# Nanobody variants against the ribosomal processing protease Prp

The starting design was a 119-residue nanobody (VHH) modelled against the ribosomal processing cysteine protease Prp from Clostridiaceae.

Target sequence: MIIIRVTRDQEKNIISYLVKGHADYAERGEDIVCASISILAQTAILALHEIAEIDIMYEVNDGHVFCKLPDDLSSDQREKARIILDTLYIGIKGTQGMYGRYIDLRDEEV

Starting design: QVQLQESGGGLVQAGGSLRLSCAASGSIDEILLTGWYRQAPGKEREFVAAILRSGGTNYRDSVKGRFTISRDNAKNTVYLQMNSLKPEDTAVYYCAADAATSDRLRRYWGQGTQVTVSS

A model of the two together, with the target as the first chain:
């Protein structure tokens, strides 16, 4: 089971996410569910840095991805981050639609 | 669940120093990020500094070079060393922790500690 938790602000914008665990869909190295979620989560980190120019706080380990937006973003950075993170969320929902028994996605509001 | 207790606030003259402490208890192994926020009267709460579990740090631009965030893992305590304090640093300072407790990603807040910088 891949555990995915998304934290949103009062405006429903994603401000942090956590991806942890393993799908157990197939053997390690052949698990397309794990690979799909991993590339989505890590691509979002890269896009936040390279496209939105955000100095994000993140941690990546085997079976663990954490990302947190700084609270003091410019308007331009906020809009780019919103698009990038909403795109990540859409990708996770799409993967869950195909492999739903392997993915536990929940939203929390701060 | 995570509980946070701030301490170390007080009254100090401009140019002085204070060290704030944020002691964590409860599900402390699940804390991913701890930070400091502040709120002056009539203003919105604003970010000050944060430290990742891995040790990476981030600071509000107006405090860079004056404030240092650090962590003592043995005491489960995060510190904010505030040097060269200015009257505009006067605020209630809050500690916050982002934690993955019970497989939920949540932010926990302390109750705040007052910092007053006199000119």
């Amino acid at each position: 089971m891949i555990i995915i938790r998304v934290t949103r602000d009062q405006e429903k914008n994603i401000i942090s996410y956590l991806v942890k665990g393993h799908a157990d869909y197939a053997e390690r190295g052949e698990d397309i569910v794990c690979a799909s979620i991993s590339i989505l989560a890590q691509t979002a980190i890269l896009a936040l840095h390279e496209i939105a120019e955000i100095d994000i706080m993140y941690e990546v380990n085997d079976g663990h991805v954490f990302c947190k937006l700084p609270d003091d973003l410019s308007s331009d950075q906020r809009e780019k981050a919103r698009i990038i993170l909403d795109t990540l969320y859409i990708g996770i929902k799409g993967t869950q639609g195909m492999y739903g028994r392997y993915i536990d996605l929940r939203d929390e509001e701060v | 669940q995570v509980q946070l207790q701030e301490s170390g606030g007080g009254l100090v003259q401009a140019g002085g120093s204070l060290r704030l402490s944020c002691a964590a208890s409860g599900s402390i192994d699940e804390i991913l990020l701890t930070g400091w926020y502040r709120q002056a009267p009539g203003k919105e709460r604003e970010f000050v500094a944060a430290i990742l579990r891995s040790g990476g740090t981030n600071y509000r631009d107006s405090v860079k070079g004056r404030f240092t965030i650090s962590r003592d893992n043995a005491k489960n305590t995060v510190y904010l060393q505030m040097n060269s304090l200015k009257p505009e640093d006067t605020a209630v300072y809050y500690c916050a922790a982002d934690a993955a407790t019970s497989d939920r990603l949540r932010r926990y807040w302390g109750q705040g500690t007052q910092v007053t910088v006199s000119s």

All structures and binding effects here were computed, and however plausible, none was measured. Residues are numbered sequentially along each chain, without an antibody scheme.

The nanobody sat mainly against the target's strands. Its CDR1 residue Leu32 lay on target Leu18 and Phe66, while Leu33 and the CDR2 residues Ala50, Leu52 and Asn58 gathered around target Met57. Binder Arg53 paired with target Glu59. CDR3 made backbone hydrogen bonds to target Arg5 and Thr7, and salt bridges to target Lys20, Asp71 and Glu108.

Each candidate carried substitutions in the binder and was compared with the template, the best design up to that point.

## 1. L32T

L32T is expected to hurt binding severely. Leu32 had covered target Leu18 and Phe66, and with threonine the complex could not be placed reliably. A shorter, more polar side chain probably suited this hydrophobic patch poorly.

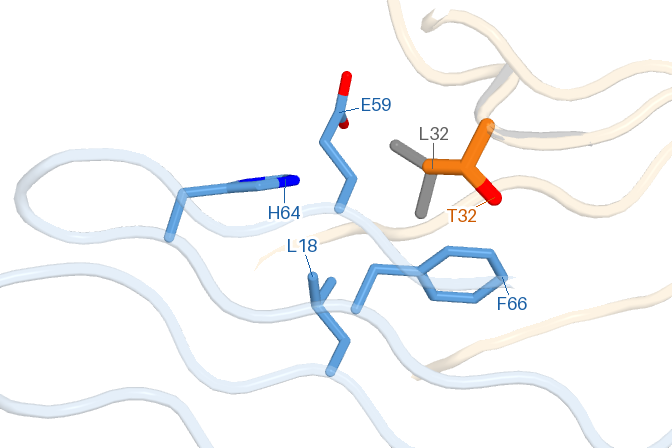
L32T overlaid on the template's pose, with the old side chain gray, the new one orange, and target Leu18, Glu59, His64 and Phe66 blue. Each close-up shows one of several predicted models, with close polar atoms joined by dashes; only those that persist from model to model count as bonds in the text.

## 2. A50F

A50F, in CDR2, is expected to hurt a great deal. The alanine had rested against target Met57, whereas the candidate had no dependable pose. There may have been too little room for a phenyl ring.

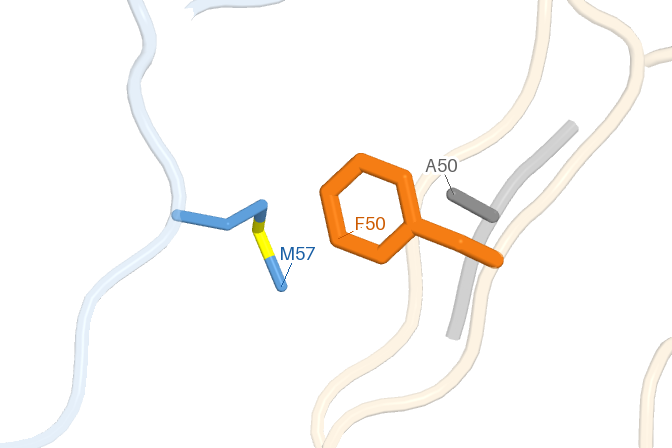
A50F beside target Met57.

## 3. I51L

The CDR2 substitution I51L is expected to hurt. Ile51 had only grazed target Met57, yet leucine left the binding mode uncertain. The contacts did not explain the loss.

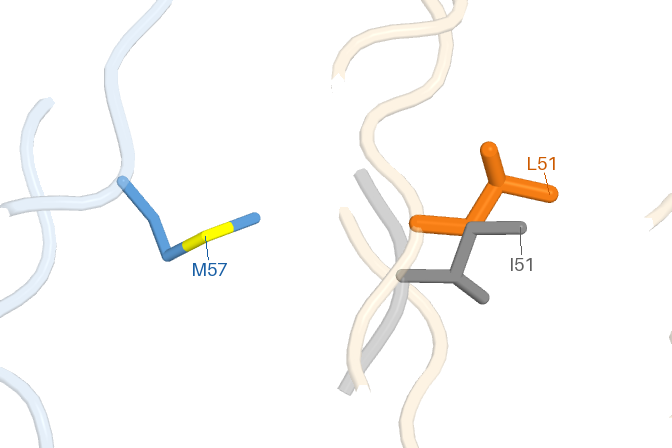
I51L with target Met57.

## 4. D103F

In CDR3, D103F is expected to hurt. Asp103 had made a backbone hydrogen bond to target Arg5 and a salt bridge to target Lys20. No trustworthy pose emerged with phenylalanine, perhaps because it offered these basic residues no countercharge.

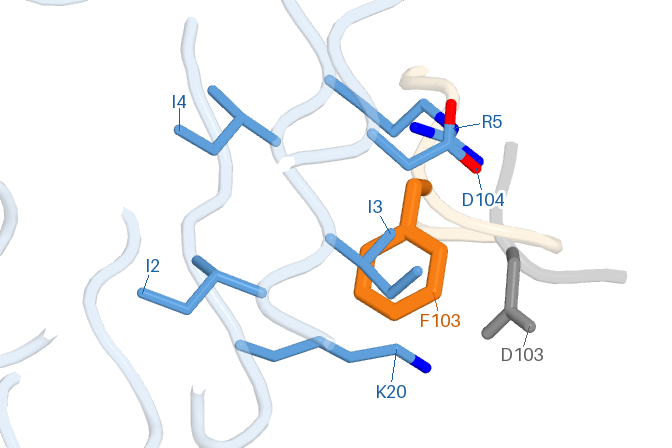
D103F overlaid on the template's pose near target Ile3, Arg5, Lys20 and Asp104.

## 5. L33Q

L33Q is expected to hurt binding. Leu33 had nestled among target Met57, Phe66 and Lys68, and the glutamine candidate could not be positioned with confidence. Burying an amide in that largely nonpolar site was probably costly.

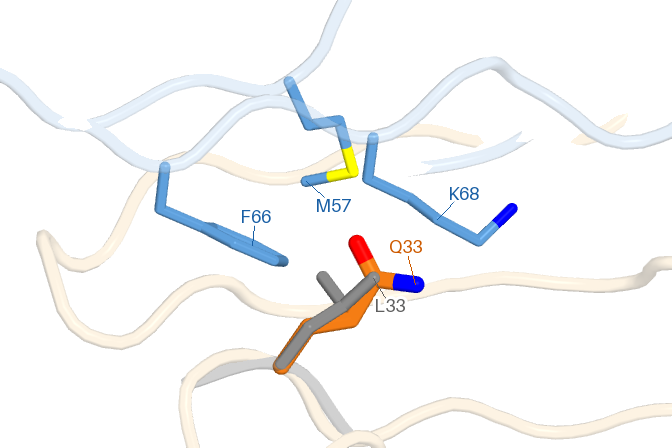
L33Q overlaid on the template's pose among target Met57, Phe66 and Lys68.

## 6. N58Y

N58Y is expected to help greatly, and it became the template. Both side chains touched target Met57, but the ring plausibly gave methionine a broader surface to lie against. Binder Phe47, in the framework, also reached Met57 as binder Leu52 left it, and binder Glu30 and Arg53 gained contacts with target His64.

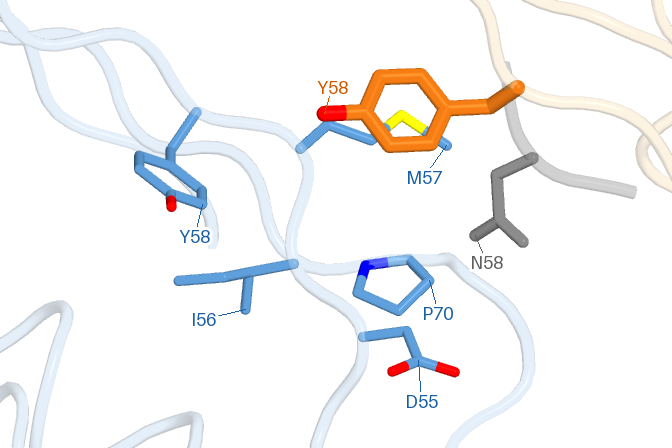
N58Y with target Asp55, Ile56, Met57, Tyr58 and Pro70.

## 7. Y58N + D103E

Together, Y58N + D103E are expected to hurt. Asn58 still touched target Met57, where binder Leu52 again replaced Phe47, and Glu103 kept the backbone hydrogen bond to target Arg5. Candidate 6 made the lost tyrosine a likely cause, though the effect of D103E was not isolated.

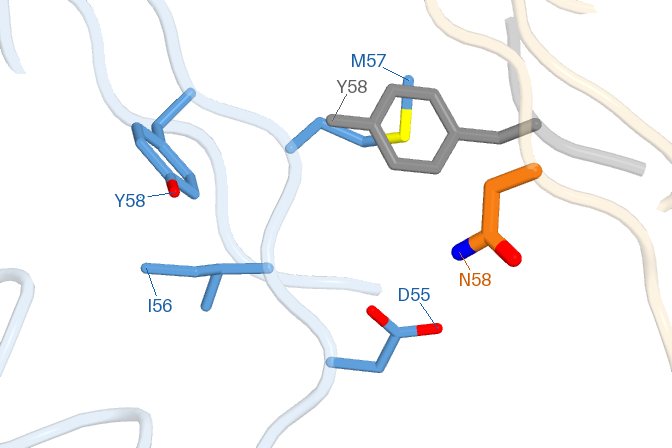
Y58N with target Asp55, Ile56, Met57 and Tyr58.

## 8. D98E

Lengthening a CDR3 acid with D98E is expected to hurt. Asp98 had formed a salt bridge with target Lys68; glutamate lay against target Lys68 and Phe66 without one. Binder Leu105 also lost its backbone hydrogen bond to target Thr7. The extra methylene may have carried the charge past its partner.

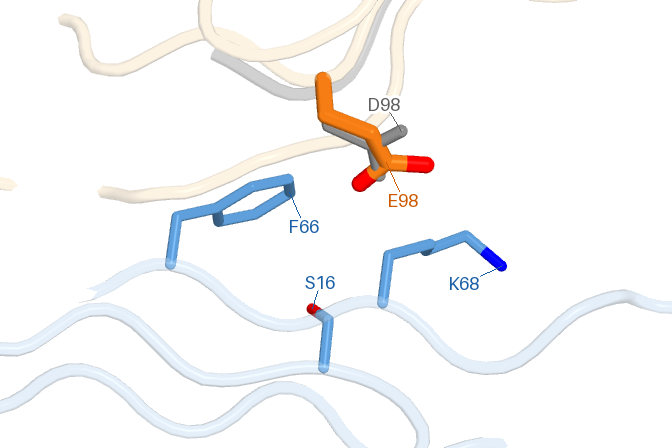
D98E near target Ser16, Phe66 and Lys68.

## 9. E30S

E30S, in CDR1, is expected to hurt badly. Glu30 had made a salt bridge to target Lys20 and a hydrogen bond to target His64, while serine held no lasting contact. It probably lacked both the reach and the charge.

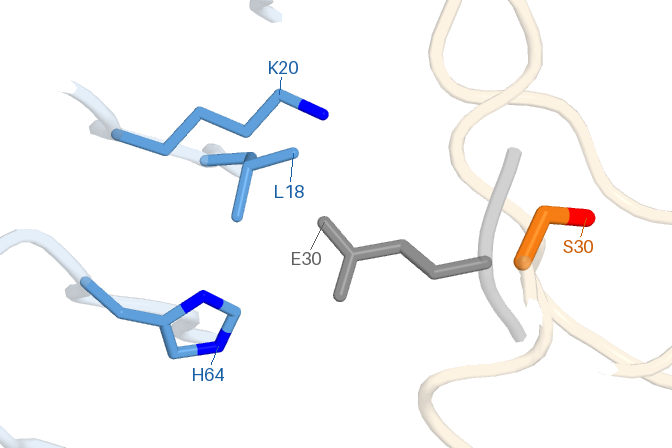
E30S near target Leu18, Lys20 and His64.

## 10. L32Y + R53Y

The pair L32Y + R53Y is expected to help, and both substitutions joined N58Y in the template. Tyr32 kept leucine's contacts with target Leu18 and Phe66 and added target His64. Tyr53 stayed against His64 but gave up arginine's hydrogen bond to it and the salt bridge to target Glu59, which binder Leu52 now touched. Aromatic packing may have outweighed the lost polar contacts, but neither substitution could be credited alone.

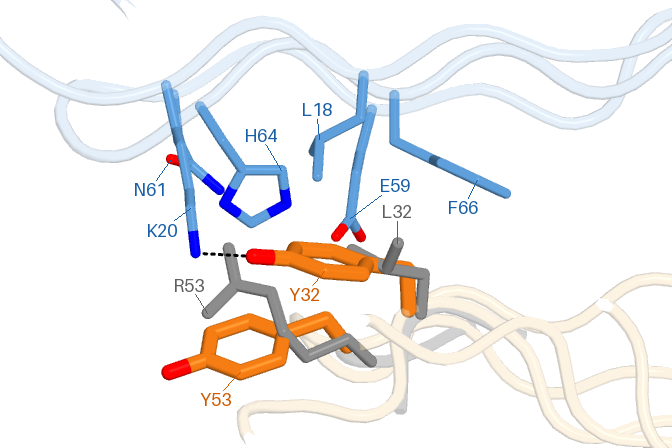
L32Y + R53Y with target Leu18, Glu59, His64 and Phe66.

## 11. S54A + Y58N

S54A + Y58N, both in CDR2, are expected to hurt. Ala54 preserved serine's backbone hydrogen bond to target Glu59. Binder Tyr58 had covered target Met57 and hydrogen-bonded to the backbone of the target's own Tyr58, whereas asparagine merely brushed target Asp55 and Met57. This again implicated the tyrosine, without clearing S54A.

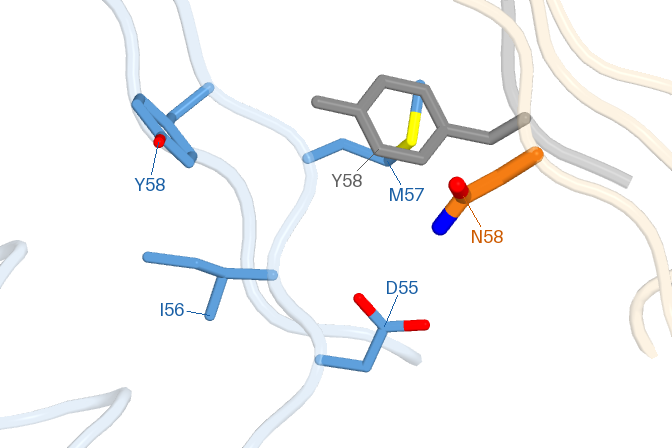
Y58N beside target Asp55, Ile56, Met57 and Tyr58.

## 12. R107E

The CDR3 charge reversal R107E is expected to make little difference, so the template stood. Arg107 had sat near the similarly charged target Lys68. Glutamate formed a salt bridge with that lysine and touched target Val110. The contacts left it unclear why this brought no gain.

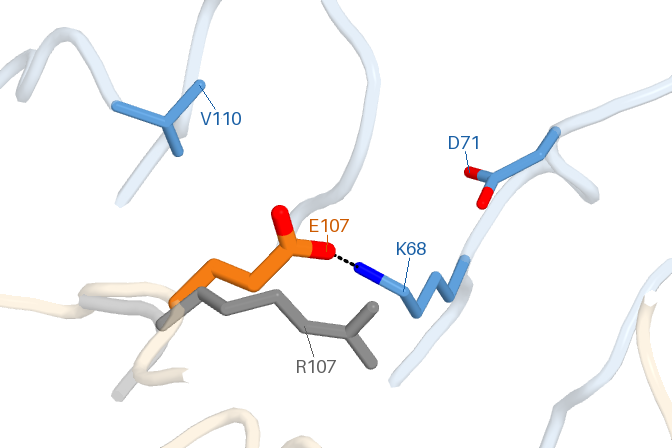
R107E with target Lys68, Asp71 and Val110.

## 13. Y32N

Y32N is expected to hurt severely. Tyrosine had spanned target Leu18, His64 and Phe66; asparagine hydrogen-bonded to His64 and touched Phe66 but lost Leu18. As with threonine, a small polar residue seemed unable to replace a broad hydrophobic surface.

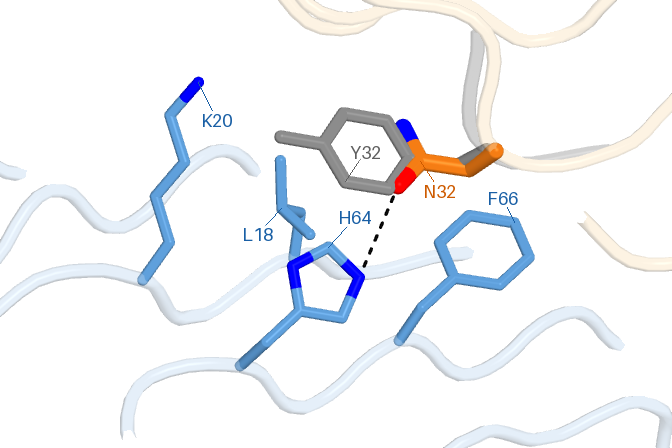
Y32N among target Leu18, Lys20, His64 and Phe66.

## 14. R107D

R107D is expected to hurt a great deal. It removed the positive charge near target Lys68, yet yielded no reliable pose. Because glutamate had been tolerated, charge alone was no explanation. Aspartate's shorter reach or backbone preferences may have unsettled CDR3.

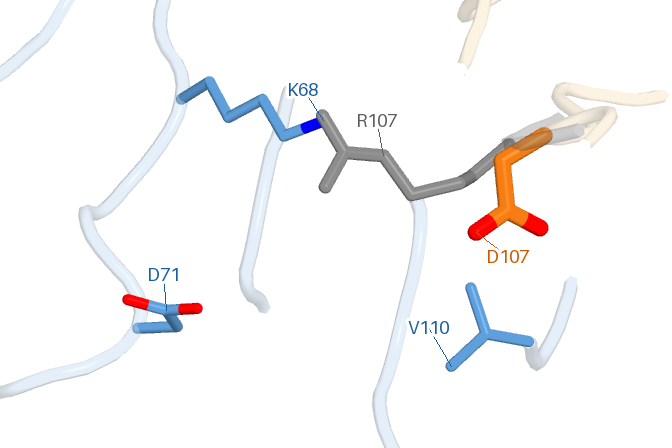
R107D with target Lys68, Asp71 and Val110.

## 15. D103Y

D103Y is expected to hurt. Tyrosine retained the backbone hydrogen bond to target Arg5 but lost the salt bridge that Asp103 made with target Arg106 in this template. Binder Leu105 also slipped off target Tyr17 and Phe66. Together with D103F, this suggested that the basic surroundings preferred an acid to a ring.

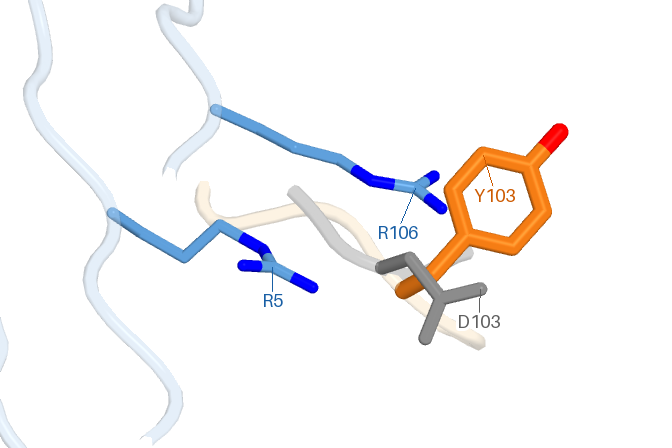
D103Y beside target Arg5 and Arg106.

## 16. A100F

Enlarging a CDR3 side chain with A100F is expected to help, and it was carried into the template. Alanine had made no persistent contact, while phenylalanine reached target Ile3, Leu18 and Lys20, probably burying unused nonpolar surface. Binder Leu105 also met target Leu18, and its backbone hydrogen bond moved from target Thr7 to Glu108.

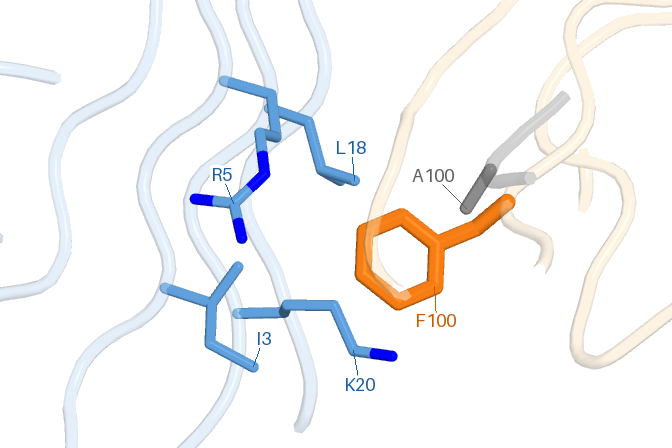
A100F with target Ile3, Arg5, Leu18 and Lys20.

## 17. E30W + R107V

In combination, E30W + R107V are expected to hurt. Trp30 gave up the salt bridge to target Lys20 and lay on target His64, which binder Tyr53 no longer touched. Val107 removed the like charge near target Lys68 but scarcely reached it. The lost salt bridge was a plausible cause, given E30S, although neither substitution was tested alone.

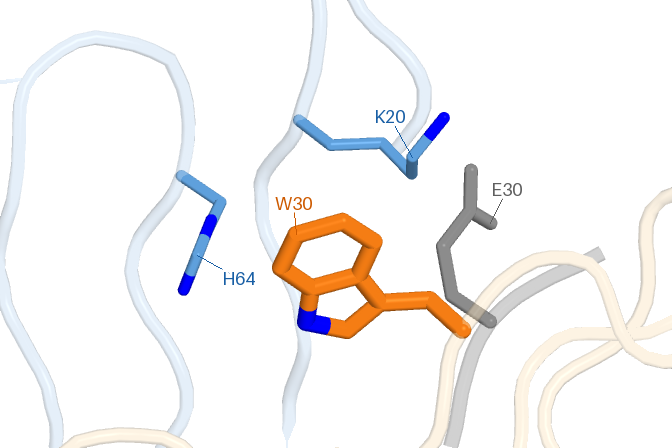
E30W beside target Lys20 and His64.

## 18. R107S

R107S is expected to leave binding about unchanged, and it was not carried forward. Serine removed the positive charge near target Lys68 and made only glancing contact, while binder Asp98 gained packing against that lysine. Any repulsion from Arg107 had apparently cost little.

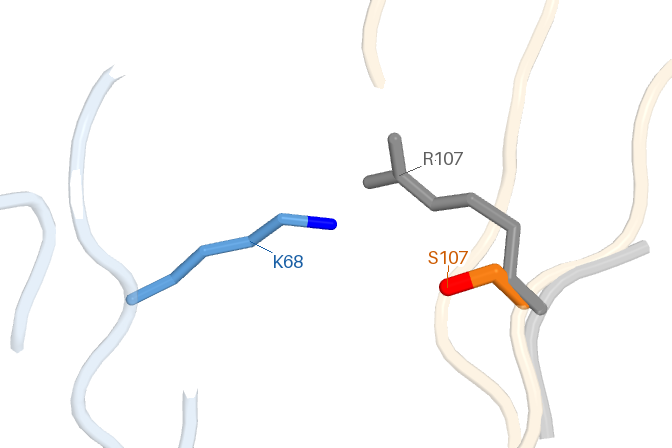
R107S beside target Lys68.

## The final design

Candidate 16 was the best overall, carrying L32Y + R53Y + N58Y + A100F. Its modelled interface was confident, and it was predicted to bind far better than the start.

Final sequence: QVQLQESGGGLVQAGGSLRLSCAASGSIDEIYLTGWYRQAPGKEREFVAAILYSGGTYYRDSVKGRFTISRDNAKNTVYLQMNSLKPEDTAVYYCAADAFTSDRLRRYWGQGTQVTVSS

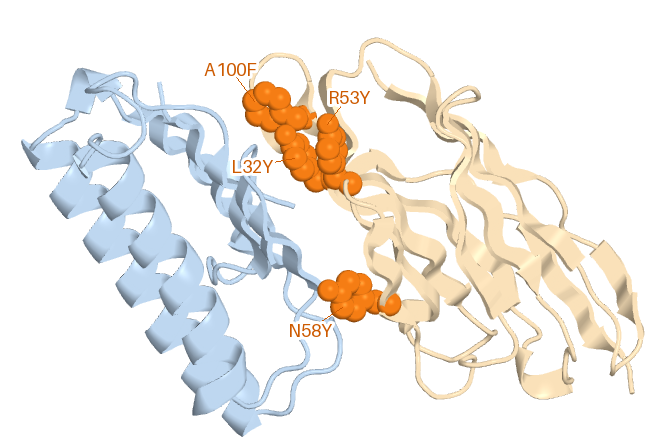
The whole final complex, with the target pale blue, the binder pale orange and the side chains that differ from the start as orange spheres.

## What this target wants from a binder

The predictions favored broad hydrophobic side chains over the target's strands. Binder Tyr58 on target Met57 gave the largest gain, and binder Phe100 extended coverage to target Ile3, Leu18 and Lys20. Binder position 32 needed a substantial side chain, leucine or tyrosine, over target Leu18 and Phe66, and tyrosines at 32 and 53 were favored as a pair around target His64. Binder Leu33 suited the site formed by target Met57, Phe66 and Lys68.

Around this packing, the predictions favored binder acids facing target bases: Glu30 with Lys20, Asp98 with Lys68, and Asp103 with Arg5 and Arg106. Length appeared to matter as well as charge, since glutamate was a poor replacement at 98.

On the binder, they argued against small polar residues at 30 and 32, glutamine at 33, phenylalanine at 50, leucine at 51, asparagine at 58 and aromatic rings at 103. Position 107 accepted arginine, glutamate or serine about equally but not aspartate, and an added salt bridge there brought no predicted gain in binding.